# Side-chain replacements in a minibinder for a mannosyltransferase

The target is dolichyl-phosphate-mannose-protein mannosyltransferase from Spirosomataceae, or possibly one domain of it.

Target sequence: METTKEQLVKEAAQHKAETLDKKVEVLKAEATEKIDDVKIGAVNLAENASEKAEDLKEQATDIWEEIKDKASETYEETKDKAEEISDKIADKYEQLKENVKAVSAKF

Starting binder sequence: SSSSKEIAKEIDALIYEVLEHIEELLEIVEELTELIEEVEDDGELQEKLEDKLEKVIIFIIELIEIVEVFVEVLKANA

A model of the two together, with the target as the first chain:
């Protein structure tokens, strides 16, 4: 045998990891585009309703930077690895879906 | 006004699209976790995969938090 099975398994795992990286990059680009579109819609919404438009522009930028800092900090403060964080994220995500449903019913 | 309601509906639809992306990222977290278990005996590869997993998890947290802000925007205009 010229090539070990172990080396082939490692190469396959690396290719899977590369595929997942590409999927994440696409999702980041698509989500960022959607977030930008929401920001524009939120400004338009505020301009129609009140003088809140300028406040929302500044708050959205400041809030997004704060969210990035808190997300990194939250992850680093957890002593256990991905399993505990994944459970917390899944619970938070289910909660978020319920909040979105409740608001969406008003539109 | 009908214009504000239409804008709110567009924002609501965009939020659902972001929720779909969060779900896809959560599936990637599961795939990375399984892959890390498959390569436990390769410490270098395992560390690289754990770093990737960390970055995906952080991005999911960022998306969840920003969607919470967008929900508050919708509530204020409902």
């Amino acid at each position: 045998m010229e090539t070990t099975k172990e080396q082939l398994v490692k190469e396959a795992a690396q290719h899977k990891a590369e595929t997942l990286d590409k999927k994440v990059e696409v999702l980041k680009a698509e989500a960022t585009e959607k977030i930008d579109d929401v920001k524009i819609g939120a400004v338009n919404l505020a301009e129609n309703a009140s003088e809140k438009a300028e406040d929302l522009k500044e708050q959205a930028t400041d809030i997004w930077e704060e969210i990035k800092d808190k997300a990194s900090e939250t992850y680093e403060e957890t002593k256990d690895k991905a399993e505990e964080i994944s459970d917390k994220i899944a619970d938070k995500y289910e909660q978020l879906k319920e909040n979105v449903k409740a608001v969406s019913a008003k539109f | 006004s009908s214009s504000s309601k239409e804008i709110a509906k567009e924002i609501d639809a965009l939020i659902y699209e972001v929720l779909e992306h969060i779900e896809e990222l959560l599936e990637i977290v599961e795939e990375l976790t399984e892959l890390i278990e498959e390569v436990e005996d390769d410490g270098e590869l395992q560390e690289k995969l754990e770093d990737k997993l960390e970055k995906v998890i952080i991005f999911i947290i960022e998306l969840i938090e920003i969607v919470e802000v967008f929900v508050e925007v919708l509530k204020a205009n409902a």

All structures and binding outcomes here are computed predictions, not measurements.

## Trial 1: I64D

What happens when Ile64, in the binder's second helix, becomes aspartate?

Result: Predicted binding is reduced. Isoleucine rests against target Lys92, Tyr93 and Leu96, whereas aspartate keeps only Lys92. A short, charged side chain probably covers this largely nonpolar patch poorly, even with a lysine nearby. Ile64 stays.

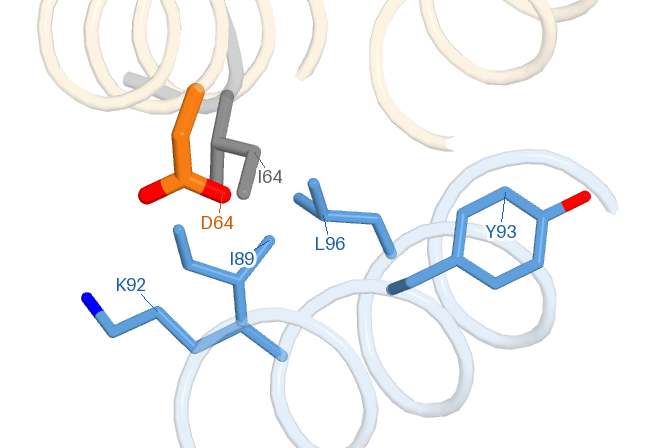
I64D, with the old side chain in gray, the new one in orange, and target Ile89, Lys92, Tyr93 and Leu96 in blue. These views use one predicted model apiece and draw its polar contacts as dashes; the text goes by what most predictions agree on, which may be fewer bonds.

## Trial 2: L25Y

How does tyrosine fare in place of Leu25, in the binder's first helix?

Result: The variant is expected to be a far weaker binder and is set aside. Leu25 lies against target Leu27, but with tyrosine the complex cannot be modeled reliably. The larger ring may not fit between the helices.

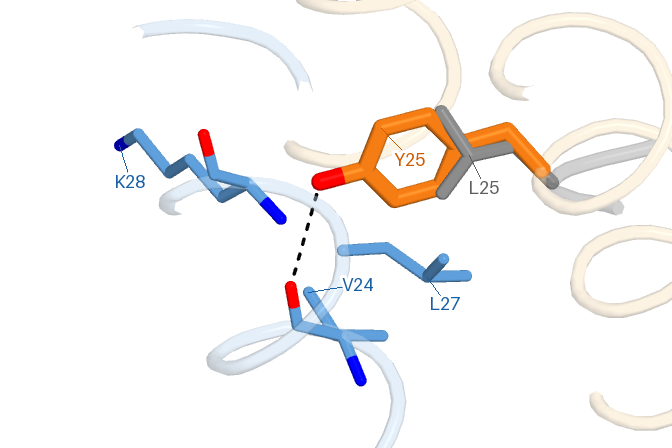
L25Y beside target Val24, Leu27 and Lys28.

## Trial 3: F59W

What does enlarging the binder's second-helix Phe59 to tryptophan do?

Result: It is predicted to diminish binding, so Phe59 remains. Both rings meet target Lys28, but binder Glu62 loses target Lys68, and binder Ile66 loses target Ile67. Extra bulk may be the cause, though the contacts do not settle it.

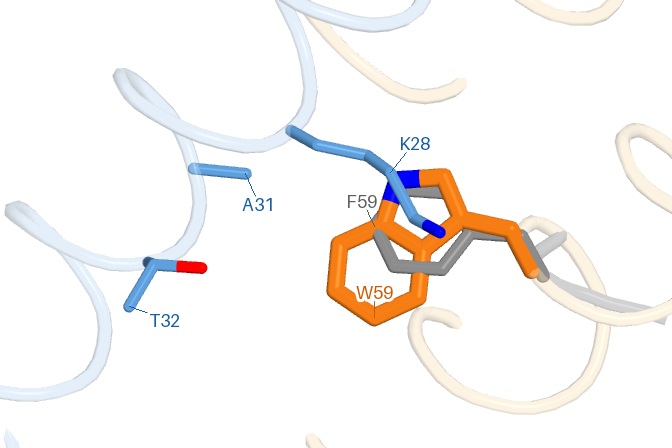
F59W with target Lys28, Ala31 and Thr32.

## Trial 4: L26I

Does it matter if the binder's first-helix Leu26 becomes its isomer, isoleucine?

Result: Predicted binding is essentially unchanged. Isoleucine keeps the contact with target Tyr93 and adds target Ile89, while other contacts lapse, including that of binder Ile64 with Tyr93. Either nonpolar shape seems acceptable, and Leu26 is retained.

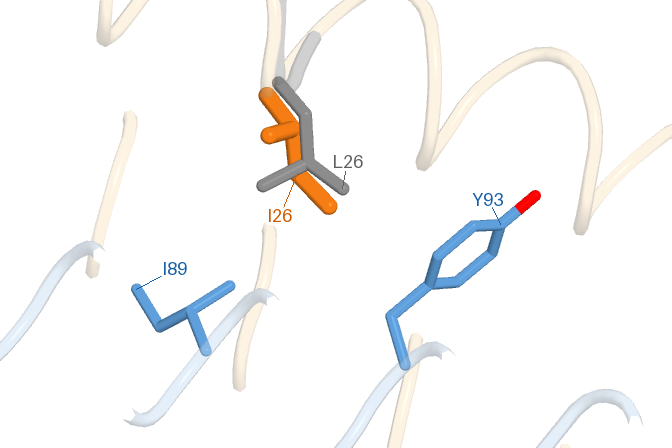
L26I next to target Ile89 and Tyr93.

## Trial 5: L45E

What follows from replacing Leu45, early in the binder's second helix, with glutamate?

Result: The variant greatly underperforms in silico and is dropped. Leucine touches target Gln14, while the glutamate variant has no dependable placement on the target. Although glutamine is polar, its side-chain carbons may offer a surface better suited to leucine than to a charge.

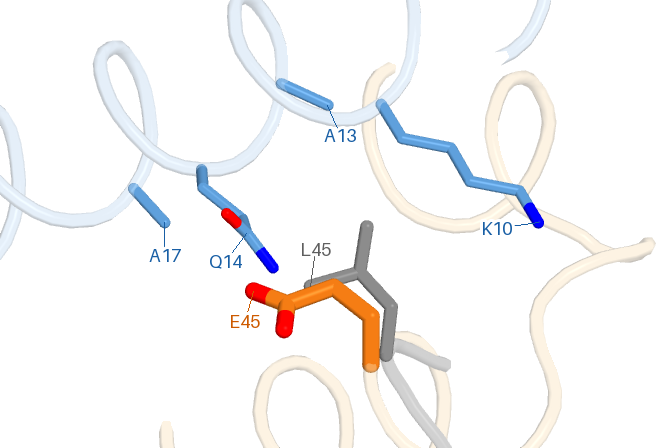
L45E laid onto the earlier design's pose, with target Lys10, Ala13, Gln14 and Ala17.

## Trial 6: L74G

How does the binder respond when Leu74, late in its second helix, becomes glycine?

Result: Predicted binding is sharply reduced, and the binding arrangement becomes uncertain. Leucine nestles against target Val103 and Phe107. Glycine has no side chain to cover them and tends to loosen helices, so either effect could contribute. Leu74 stays.

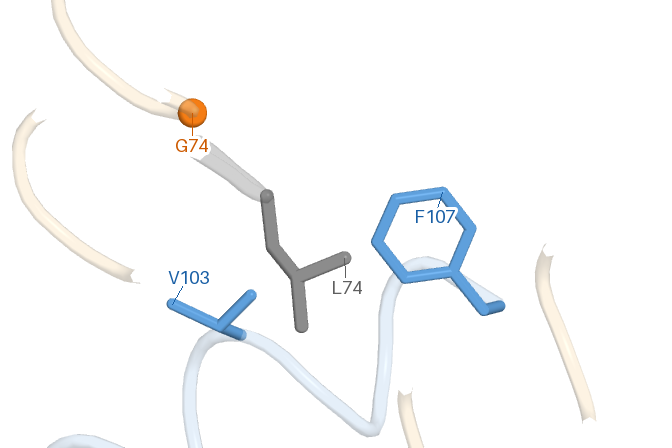
L74G superimposed on the earlier design's pose, near target Val103 and Phe107.

## Trial 7: V69I

What comes of lengthening the binder's second-helix Val69 to isoleucine?

Result: The design performs about the same in silico, and Val69 is kept. Valine sits against target Ile63, which isoleucine only grazes. The added carbon apparently finds no useful surface to cover.

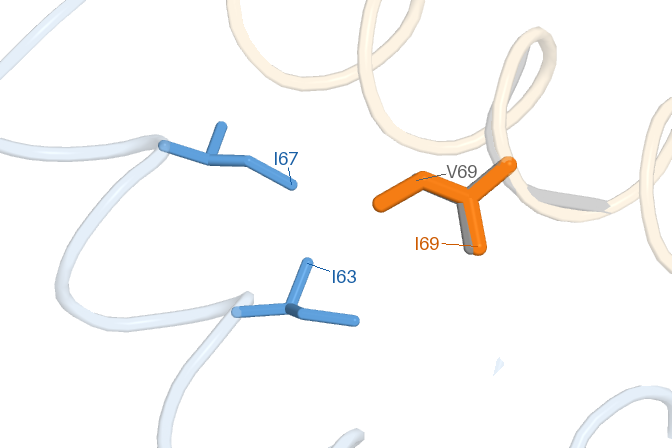
V69I alongside target Ile63 and Ile67.

## Trial 8: I58N

What if asparagine replaces Ile58 in the binder's second helix?

Result: The variant is expected to be a weaker binder and is not kept. Isoleucine contacts target Ala71 and Tyr75, while asparagine merely brushes Ala71. Binder Ile66 also loses target Trp64 and Ile67. A polar amide seems a poor match for the target's methyl group and aromatic ring.

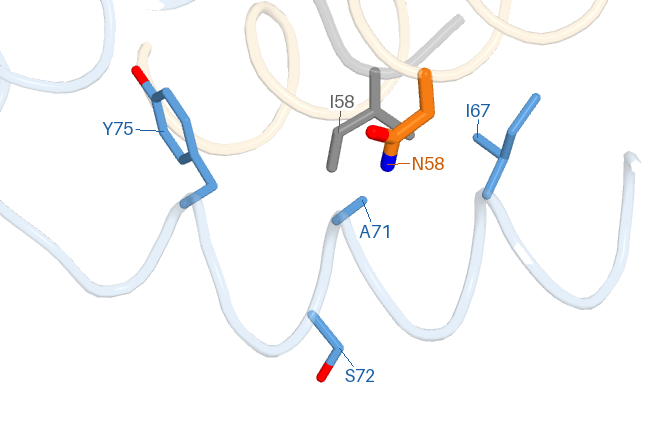
I58N among target Ile67, Ala71, Ser72 and Tyr75.

## Trial 9: F59Y

How does tyrosine compare with phenylalanine at binder position 59?

Result: It underperforms in silico, so Phe59 remains. The ring still meets target Lys28, but surrounding contacts shift: binder Val56 loses target Val24, for example, and binder Lys52 gains target Ala17. Accommodating the hydroxyl may disturb how the helices fit together.

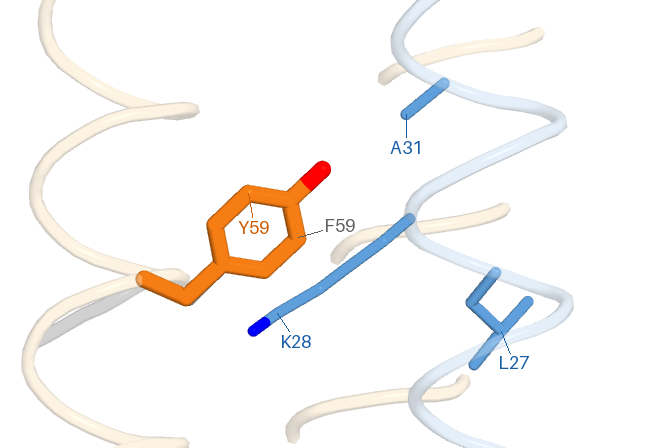
F59Y with target Leu27, Lys28 and Ala31.

## Trial 10: V29H

What is the effect of histidine in place of the binder's first-helix Val29?

Result: The replacement is predicted to diminish binding severely and is discarded. Valine only skims target Ser86, yet histidine yields no trustworthy complex. That slight contact explains little, though there may be no room for a larger, polar ring.

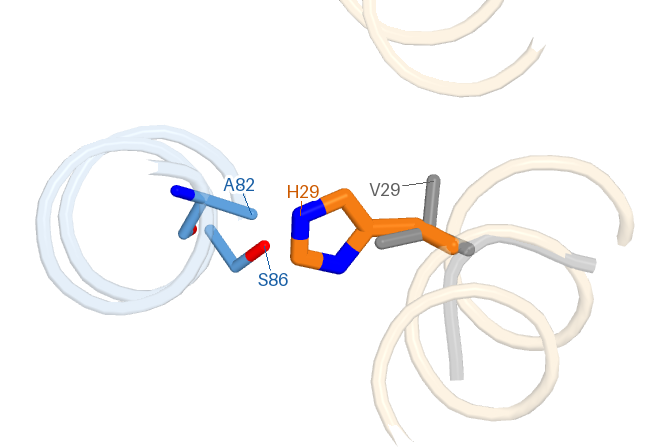
V29H laid onto the earlier design's pose, near target Ala82 and Ser86.

## Trial 11: L53R

What happens when the binder's second-helix Leu53 becomes arginine?

Result: Predicted binding is improved, and L53R is carried forward in the best design so far. Leucine leans on target Ala82, which arginine scarcely reaches. Farther away, binder Ile11 gains target Val38 and binder Leu14 gains target Lys34, while binder Ile28 loses target Lys23. Arginine forms no modeled salt bridge with the target, so its own contacts leave the gain unexplained.

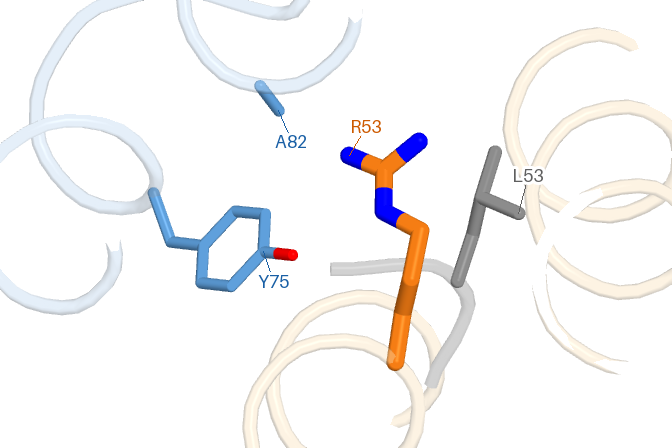
L53R beside target Tyr75 and Ala82.

## Trial 12: F59K

With Arg53 in place, how does lysine fare instead of binder Phe59?

Result: The variant is expected to be a much weaker binder than the best design so far and is dropped. It cannot be placed reliably on the target. Phenylalanine lies along target Lys28, so lysine plausibly sacrifices ring packing while bringing like charges together.

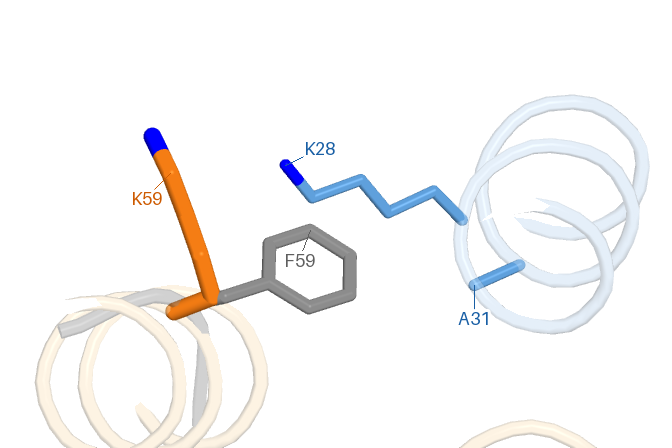
F59K overlaid on the earlier design's pose, with target Lys28 and Ala31.

## Trial 13: I61G

What does glycine do in place of the binder's second-helix Ile61?

Result: Predicted binding is greatly reduced, so Ile61 stays. Isoleucine spans target Ile67 and Ile89, while glycine retains only a faint contact with Ile89. New contacts appear elsewhere, but probably cannot offset a gap in the nonpolar packing and a more flexible helix.

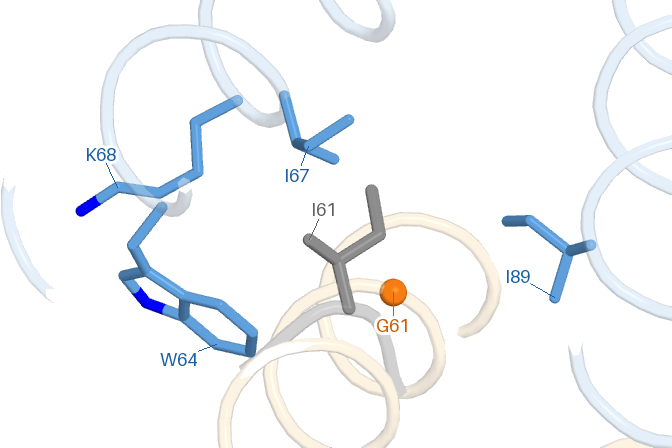
I61G amid target Trp64, Ile67, Lys68 and Ile89.

## Trial 14: F59Q

How does uncharged glutamine perform in place of binder Phe59?

Result: It underperforms by a wide margin in silico, leaving no credible model of the complex. Charge repulsion from target Lys28 therefore cannot be the whole story at this position. Tryptophan and tyrosine cost less than lysine and glutamine, suggesting a preference for an aromatic ring. Phe59 is retained.

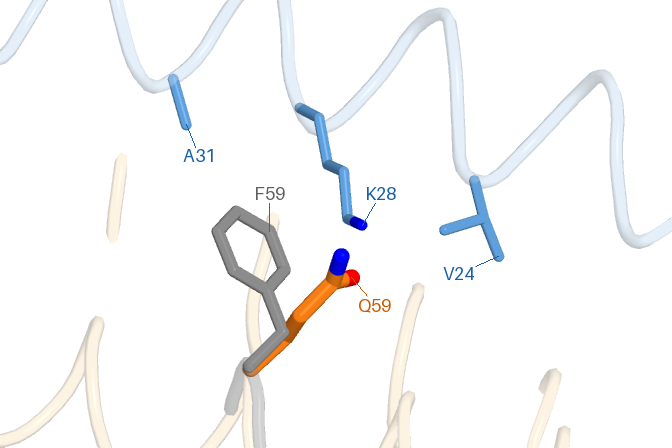
F59Q laid onto the earlier design's pose, with target Val24, Lys28 and Ala31.

## Trial 15: D42L

What if Asp42, in the loop between the binder's helices, becomes leucine?

Result: Predicted binding is about the same, and Asp42 stays. Leucine gives up the salt bridge to target Lys10 but still touches that residue. The ion pair may contribute little, or nonpolar contact may compensate for it.

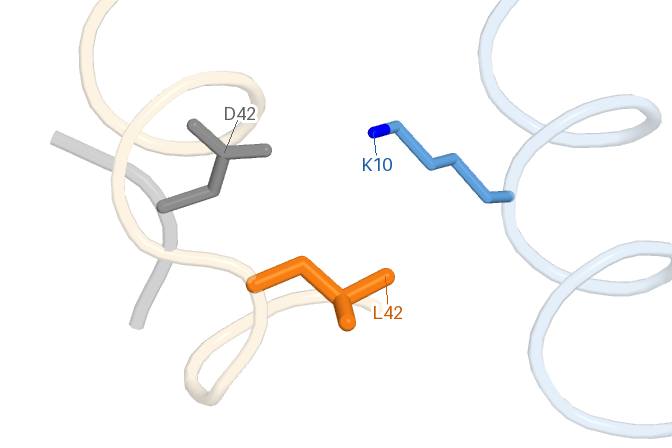
D42L next to target Lys10.

## Trial 16: N77V

What comes of replacing Asn77, at the end of the binder's second helix, with valine?

Result: The variant roughly matches the best design so far in silico and is not adopted. Both side chains rest on target Leu45, and no other contacts change. This site appears to accept either polar or nonpolar chemistry.

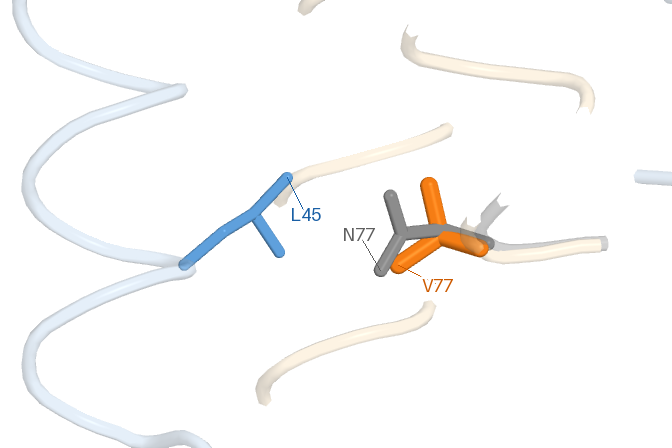
N77V near target Leu45, with the old binder laid onto the new pose.

## Trial 17: E54A

How does the binder respond when its second-helix Glu54 is shortened to alanine?

Result: The replacement is predicted to boost binding, and E54A joins L53R. Glutamate touches target Tyr75, whereas alanine also meets target Thr78 and Lys79. Binder Glu47 gains a salt bridge to Lys79, binder Asp51 a hydrogen bond to Tyr75, and binder Arg53 a fuller contact with target Ala82, although binder Val71 loses target Val100. A small, helix-favoring residue probably lets this stretch settle closer to the target.

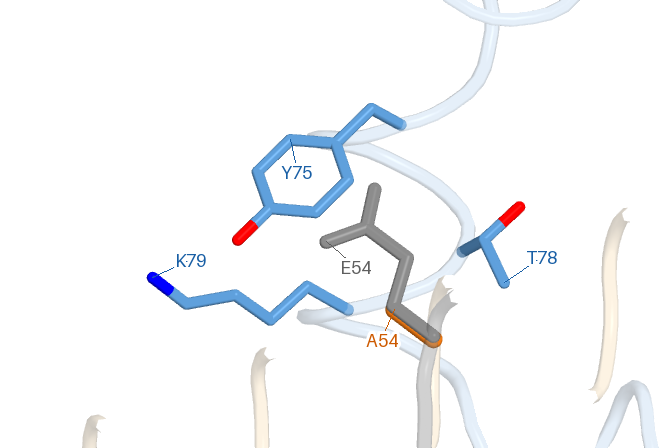
E54A with target Tyr75, Thr78 and Lys79, the old binder superimposed on the new pose.

## Trial 18: E62I

What happens when the binder's second-helix Glu62 becomes isoleucine?

Result: Predicted binding is effectively unchanged, so Glu62 remains. Either residue contacts target Ile67. Glutamate's side-chain carbons may already supply the nonpolar contact that isoleucine offers.

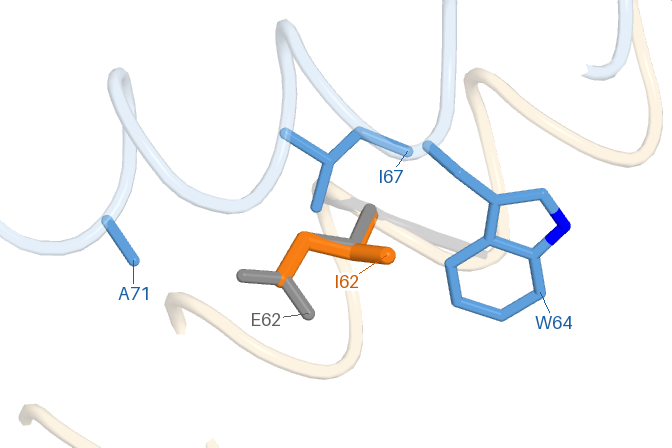
E62I beside target Trp64, Ile67 and Ala71.

## Trial 19: I57L

Does it matter if the binder's second-helix Ile57 becomes leucine?

Result: The variant outperforms the best design so far in silico, and I57L is kept. Isoleucine meets target Thr78 and Ala82, and leucine extends that reach to target Ser86 and Ile89. Binder Glu62 gains target Lys68 and Ala71, while binder Ala54 and Lys55 lose target Thr78 and Tyr75, respectively. Leucine branches farther from the backbone, which may suit this surface better.

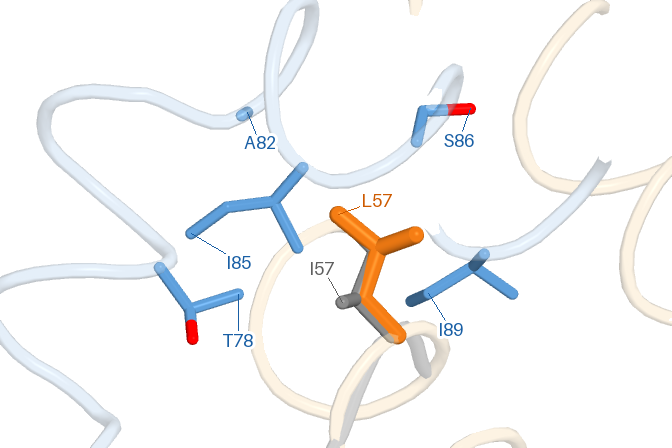
I57L among target Thr78, Ala82, Ile85, Ser86 and Ile89.

## The final design: L53R/E54A/I57L

The best design overall carries L53R/E54A/I57L and is expected to be a far stronger binder than the starting design.

Final binder sequence: SSSSKEIAKEIDALIYEVLEHIEELLEIVEELTELIEEVEDDGELQEKLEDKRAKVLIFIIELIEIVEVFVEVLKANA

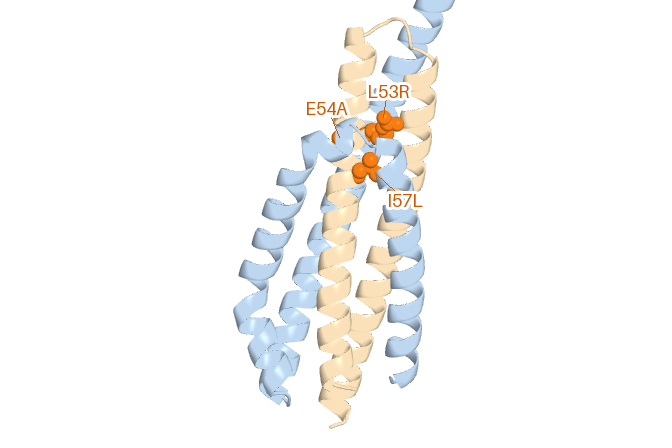
The whole final complex, with the target in pale blue, the binder in pale orange and the L53R/E54A/I57L side chains as orange spheres.

## What this target wants from a binder

The predictions favor a long nonpolar face across both binder helices. Binder Leu25 covers target Leu27, Leu45 meets target Lys10 and Gln14, and Leu74 covers target Val103 and Phe107. In the middle of the second helix, binder Ile58 lies against target Ala71 and Tyr75, Ile61 against target Ile89, and Ile64 against target Lys92, Tyr93 and Leu96. At binder position 59, facing target Lys28, phenylalanine is preferred to every alternative tried.

Opposite the target stretch from Tyr75 to Ile89, the models favor a small alanine at binder position 54, leucine at 57 and, for unclear reasons, arginine at 53. The nonpolar replacements tried at binder positions 26, 42, 62, 69 and 77 make little predicted difference.

On the binder, the predictions argue against bulky rings at 25 and 29, acidic residues at 45 and 64, polar amides at 58 and 59, lysine or larger rings at 59, and glycine at 61 and 74.